Engineer: What is the target, and where does the binder sit?

Analyst: It is a glyoxalase-like domain protein from Planctomycetota, possibly one domain of a longer chain. The site spans several strands, neighbouring loops and a little helix. Structures and binding effects here are all computed predictions, not measurements.

Engineer: The target sequence is: MKLHHIGVPVKEKMPDMMNFEPIKCWATDPETTPGRVEYLFFEPGSPITEPVTSVPHLAYRVDNFQEAIQGKQCVVGPMEVVPGLWIGFFWEDGNLIEYHEVPKA

The starting binder, a nanobody numbered sequentially along its chain, is: QVQLVESGGGLVQAGGSLRLSCAASGSISSFLTLGWYRQAPGKQRELVAAIYGPSDRNYADSVKGRFTLSRDNAKNTVYLQMNSLKPEDTAVYYCNVYRNGEYWGQGTQVTVSS

Predicted starting complex, target first:
């Protein structure tokens, strides 16, 4: 399991952010930033709440989301943002962790 | 409604390159998935490359290292750079996006001769 990005919440939109509309979130592409950092701006009313809106997180892409979250404490989510795209946030060893699954190729 | 227009297909010799373009009628910065599928005669349509959300990229095993998906938000255009083309890459290539529903282009033919 490899680190996909580091999520860093910010207090205002940045240039080149993309709208992730179902979760009322704007995000940069970590492929274009040093250290694979994803800056995130959450709109009022987002289903993504504290601690995610203020605490940086480590994000991992997993092959099977349901298997990955089994037995873990969920603090935000789980949610299926679009068909086959799952996301959830957990505390793990004192760190805020995101797991996500994308549709298979 | 979102309209997608593919271009850049054609006839190319094996080992050559093509760059496919997909021009969208709306802003692509709001799409949740952007990608390319292909369909060869007598075969099922298959995923070639996609971006899911802001950052997740996925490529079919048969094209990894040869094809690169990119986007230009200012031009509302998604690109597929195809290098080291092989005869088995011959297919109609379709642009696909998702926002509040799924949208498809009409396709562009790619033919790779040996």
């Amino acid at each position: 399991m490899k680190l996909h990005h580091i999520g860093v919440p910010v207090k205002e939109k940045m240039p080149d952010m993309m709208n992730f509309e179902p979760i009322k979130c704007w995000a940069t592409d970590p492929e274009t930033t040093p250290g694979r950092v994803e800056y995130l701006f959450f709109e009022p009313g987002s289903p993504i709440t504290e601690p995610v809106t203020s605490v940086p997180h480590l994000a991992y892409r997993v092959d099977n989301f349901q298997e990955a979250i089994q037995g873990k404490q969920c603090v935000v989510g789980p949610m299926e943002v679009v068909p086959g795209l799952w996301i959830g946030f957990f505390w793990e060893d004192g760190n805020l962790i995101e797991y996500h699954e994308v549709p298979k190729a | 409604q979102v309209q997608l227009v593919e271009s850049g297909g054609g006839l190319v010799q094996a080992g050559g390159s093509l760059r496919l373009s997909c021009a969208a009628s709306g802003s692509i910065s709001s799409f949740l998935t952007l990608g390319w599928y292909r369909q060869a005669p007598g075969k099922q349509r298959e995923l070639v490359a996609a971006i899911y959300g802001p950052s997740d990229r996925n490529y079919a095993d048969s094209v990894k290292g040869r094809f690169t998906l990119s986007r230009d938000n200012a031009k509302n255009t998604v690109y597929l750079q195809m290098n080291s083309l092989k005869p088995e890459d011959t297919a109609v290539y379709y642009c696909n996006v998702y926002r509040n529903g799924e949208y498809w282009g009409q396709g562009t033919q790619v033919t790779v001769s040996s």

The first trial is P54E/S55A, in CDR2. Binder Pro54 rests on target Phe20 and Ala27, while Ser55 touches target Pro30 and hydrogen-bonds to Glu38. What happens?

Analyst: It ranks far lower than the start, with no reliable pose. Putting a charge by a hydrophobic patch and removing a bonding hydroxyl could each be responsible.

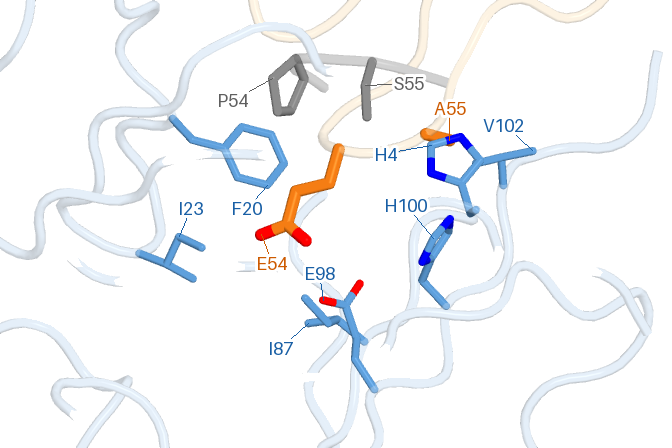
P54E/S55A laid onto the earlier pose near target His4, Phe20 and Ile87, with old side chains gray, new ones orange and target residues blue. Throughout, dashed lines are the polar contacts of just the one model drawn; only those that persist from model to model count as bonds in the text.

Engineer: What about L32Y/N100R? Leu32 in CDR1 contacts target Phe20, Pro22 and Val82; Asn100 in CDR3 has no stable partner.

Analyst: The pair is predicted to be tolerated, without a gain, so the start stays. Tyr32 keeps those contacts and hydrogen-bonds to target Glu21, with which Arg100 forms a salt bridge. Exposed polar bonds may only repay the cost of displacing water.

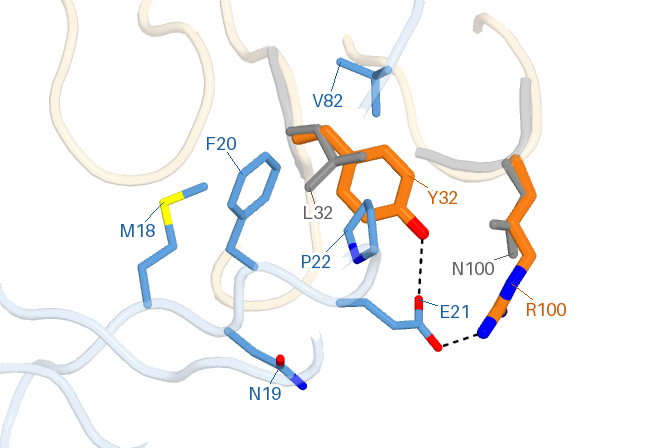
L32Y/N100R with target Phe20, Glu21, Pro22 and Val82.

Engineer: And S30M/R99P? Binder Ser30 grazes target Asn19, and Arg99 makes no lasting contact.

Analyst: The ranking hardly moves, and neither is kept. Neither new side chain engages the target, although binder Asn73 now reaches target Met18, and binder Tyr98 reaches target Pro103 and Lys104.

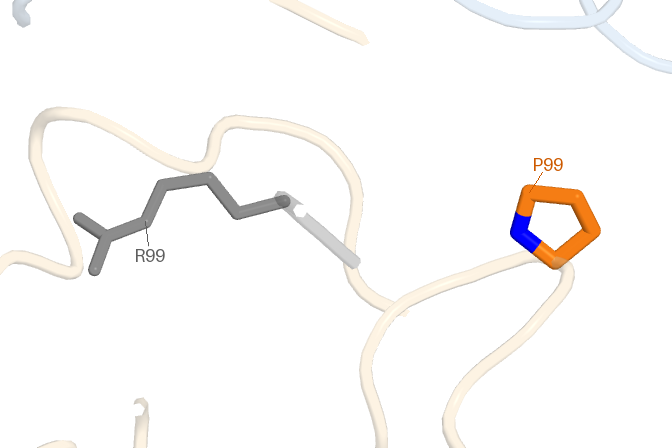
R99P, with the old binder laid onto the new pose and no target residue close enough to draw.

Engineer: Take G53R/S55K. Binder Gly53 just brushes target Phe20, and Ser55 has its bond to target Glu38.

Analyst: This is predicted to be severely damaging, and the start remains the running best. No dependable pose emerges; two long, positive side chains may be hard to bury here.

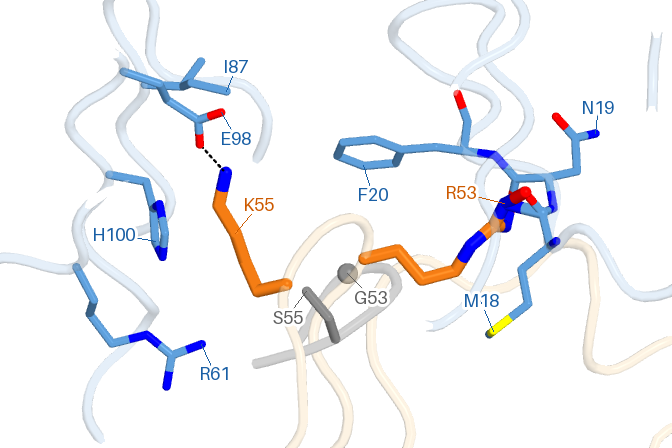
G53R/S55K with target Met18, Phe20, Arg61 and Glu98.

Engineer: How does Y98I fare? Tyr98, in CDR3, only skims target Val82.

Analyst: It ranks level with the start and is not adopted. Ile98 has no steady contact, but there was probably little to lose.

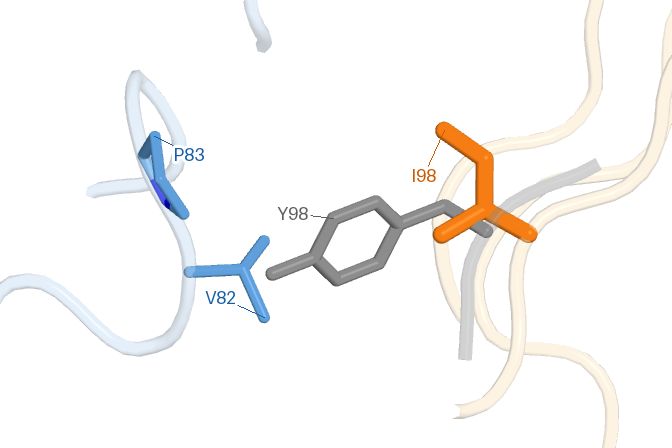
Y98I with target Val82 and Pro83.

Engineer: Next is G53L/R57K. Binder Gly53 is near target Phe20. Arg57 forms a salt bridge with target Asp29, touches Glu31 and bonds through its backbone to Arg61.

Analyst: The pair is predicted to improve binding and becomes the running best. Leu53 lies against target Met18 and Phe20, plausibly covering greasy surface that glycine left open. Lys57 pairs with target Glu31 and keeps the backbone bond. Binder Ser55 trades target Pro30 for a bond to Asp29, and Pro54 leaves target Phe20 and Ala27. Either substitution could supply the gain.

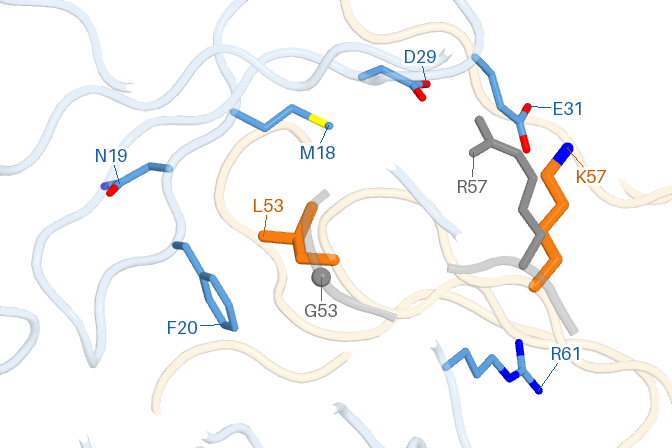
G53L/R57K with target Met18, Phe20, Asp29, Glu31 and Arg61.

Engineer: What of D56E/Y98R? Binder Asp56 hydrogen-bonds to target His4 and His100, touches Val102 and forms a salt bridge with Arg61. Tyr98 now rests on target Val82.

Analyst: That ranks lower, so both are dropped. Glu56 retains the aspartate's partners, but Arg98 only grazes target Pro83, and binder Ser55 loses its bond to target Asp29. Lost ring packing or crowding from the longer acid might explain it.

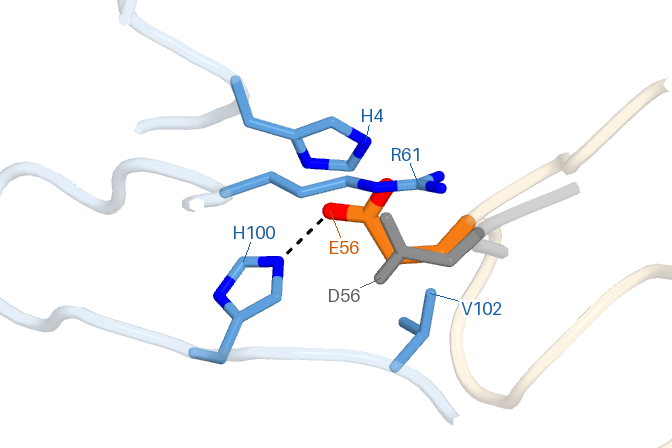
D56E with target His4, Arg61, His100 and Val102.

Engineer: And L53F/Y98F? Binder Leu53 covers target Met18 and Phe20, and Tyr98 covers target Val82.

Analyst: These are predicted to be tolerated, leaving the running best unchanged. Phe53 adds target Asn19 and Ala27 to no evident benefit. Phe98 still meets target Val82, suggesting the hydroxyl is dispensable.

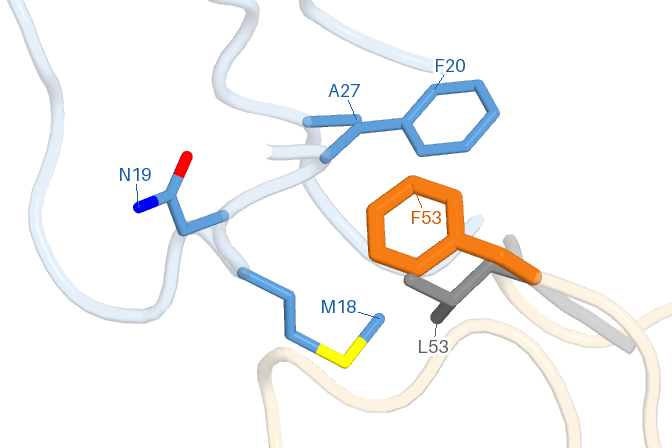
L53F with target Met18, Asn19, Phe20 and Ala27.

Engineer: Consider S29P/L32D. Binder Ser29 touches target Met18 and shares a backbone hydrogen bond with Asn19; Leu32 sits on target Phe20 and Pro22.

Analyst: They are predicted to impair binding badly and are discarded. No convincing pose remains. Proline lacks a backbone NH and restricts the loop, while aspartate brings charge to a nonpolar patch; either could suffice.

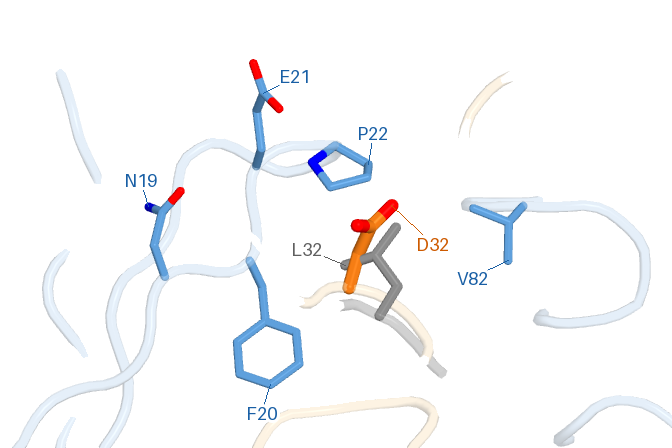
L32D with target Phe20, Glu21, Pro22 and Val82.

Engineer: What does P54M/N100H do? Binder Pro54 now lies against target Glu38, and Asn100 still lacks a steady partner.

Analyst: It ranks higher and becomes the running best. Met54 reaches target Phe20 as well as Glu38, binder His100 brushes target Glu21, and binder Tyr98 adds target Pro83. Methionine's flexible, nonpolar reach is a plausible cause, though the pair is not separated.

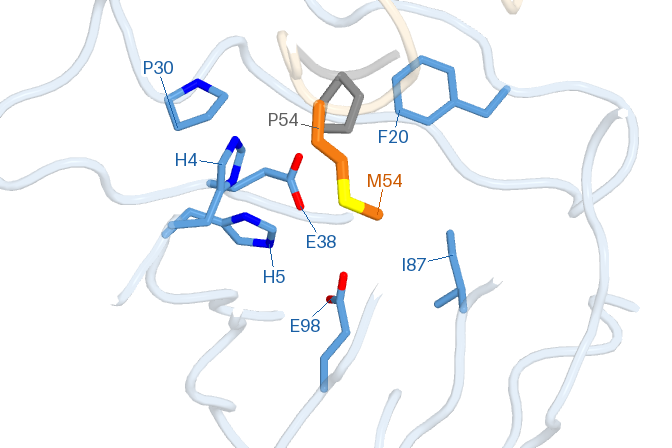
P54M with target His5, Phe20, Glu38 and Ile87.

Engineer: Then Y98V, with binder Tyr98 lying across target Val82 and Pro83?

Analyst: It ranks far lower and is not kept. Val98 makes no stable contact and is probably too short. Isoleucine was tolerated when the tyrosine hardly touched the target, so the ring seems to matter once it is seated.

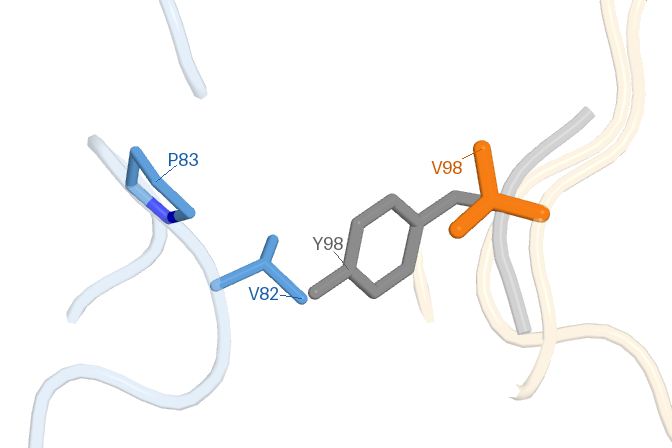
Y98V with target Val82 and Pro83.

Engineer: How about D56S? Binder Asp56 touches target His4 and Val102, hydrogen-bonds to His100 and has its salt bridge with Arg61.

Analyst: This lone substitution is predicted to be advantageous, giving a new running best. Ser56 hydrogen-bonds to target Arg61 and His100. Binder Ser29, Leu32 and Thr33 gain target Asn19, Val81 and Val82 respectively, while Ser55 loses target Glu31. A small, neutral hydroxyl may be cheaper to bury than a carboxylate.

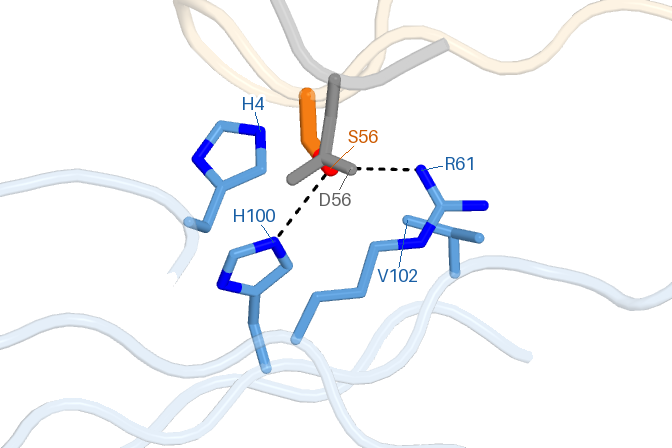
D56S with target His4, Arg61, His100 and Val102.

Engineer: Now S30K/N58T. Binder Ser30 touches target Glu21, and Asn58 hydrogen-bonds to target Arg61.

Analyst: The pair ranks higher and is carried forward. Lys30 and Thr58 keep the same partners, while binder Thr33 and Leu47 lose target Val82 and Ala105. Lysine near an acid may help, but the contacts don't explain the gain.

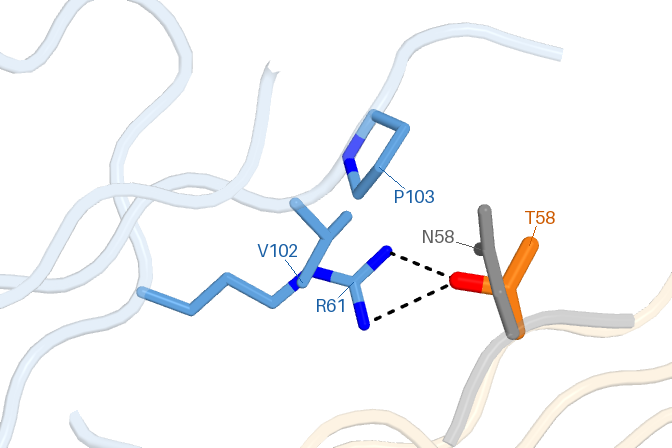
N58T with target Arg61, Val102 and Pro103.

Engineer: What about Y52F/S55K? Binder Tyr52 lies on target Leu85, Val102 and Pro103. Ser55 touches target Pro30 and bonds to Glu38 and, through its backbone, His4.

Analyst: The prediction is that it impairs binding sharply, so the running best stands. Phe52 keeps the packing, and Lys55 forms salt bridges with target Glu38 and Glu98. However, the His4 bond goes, binder Ser27 and Ser29 lose contacts with target Glu21, and Met54 loses target Leu40. Lysine's bulk may shift the binder, though the missing tyrosine hydroxyl could also matter.

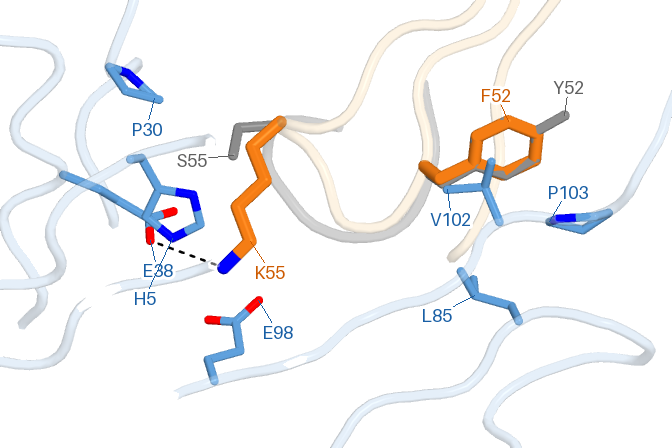
Y52F/S55K with target Glu38, Leu85, Glu98 and Val102.

Engineer: And K30S/L53I? Binder Lys30 leans on target Glu21, and Leu53 on target Phe20 and Leu85.

Analyst: It ranks much lower and is set aside. Ile53 keeps both contacts and adds target Val81, while Ser30 only grazes target Asn19. Binder Ser29's backbone bond moves from target Glu21 to Asn19, and Ser27 loses its Glu21 bond, though binder His100 gains one. That CDR1 slippage, or isoleucine's branching beside the backbone, may be the cost.

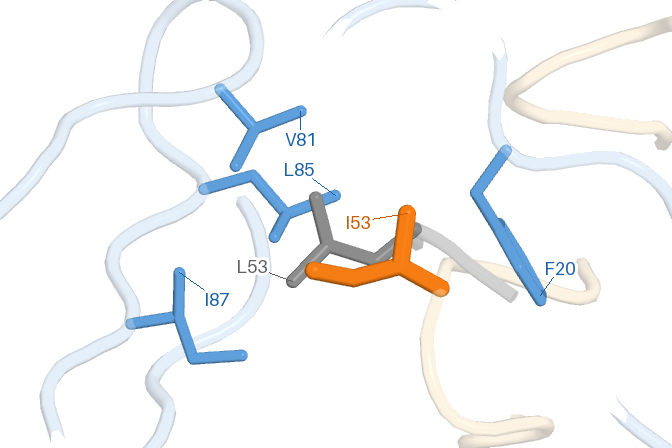
L53I with target Phe20, Val81, Leu85 and Ile87.

Engineer: What happens with L32G/Y52T? Binder Leu32 contacts target Phe20, Pro22 and Val82; Tyr52 contacts target Leu85, Val102 and Pro103.

Analyst: It is predicted to be highly damaging and is not adopted. There is no trustworthy pose, probably because two large nonpolar contacts shrink at once.

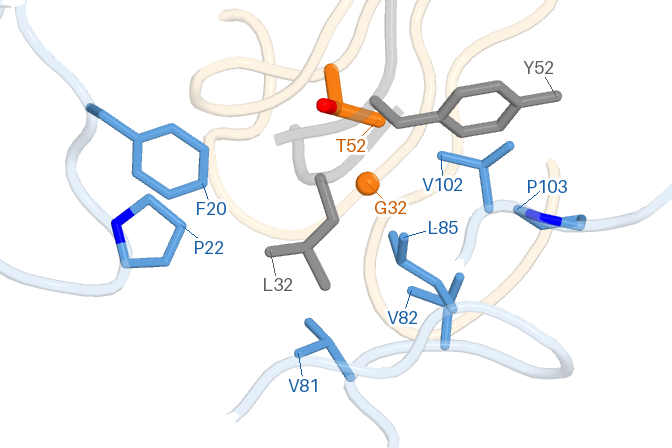
L32G/Y52T laid onto the earlier pose near target Phe20, Pro22, Val82, Leu85 and Val102.

Engineer: Which design is best overall?

Analyst: The one carrying S30K/G53L/P54M/D56S/R57K/N58T/N100H. It ranks far higher than the start, with a confidently predicted interface: QVQLVESGGGLVQAGGSLRLSCAASGSISKFLTLGWYRQAPGKQRELVAAIYLMSSKTYADSVKGRFTLSRDNAKNTVYLQMNSLKPEDTAVYYCNVYRHGEYWGQGTQVTVSS

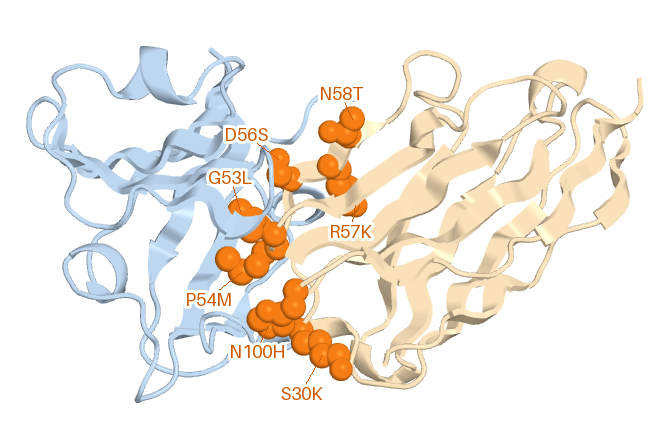
The whole final complex, with the target pale blue, the binder pale orange and side chains that differ from the start as orange spheres.

Engineer: So what does this target want from a binder?

Analyst: The predictions favor nonpolar cover for target Phe20, Pro22, Val82 and Leu85. On the binder, that means leucine or tyrosine at 32, tyrosine at 52, leucine or phenylalanine at 53, methionine at 54 and an aromatic ring at 98.

They also favor small hydroxyl residues at binder 55, 56 and 58, bonding to target Glu38, His100 and Arg61, with Lys57 facing target Glu31. In CDR1, binder Ser27, Ser29 and Lys30 gather around target Glu21.

They disfavor valine at binder 98 and, on evidence from paired substitutions, charge at 32, 53 or 54, replacing Ser55, proline at 29 and shrinking 32 and 52. Extra salt bridges do not by themselves mean stronger predicted binding.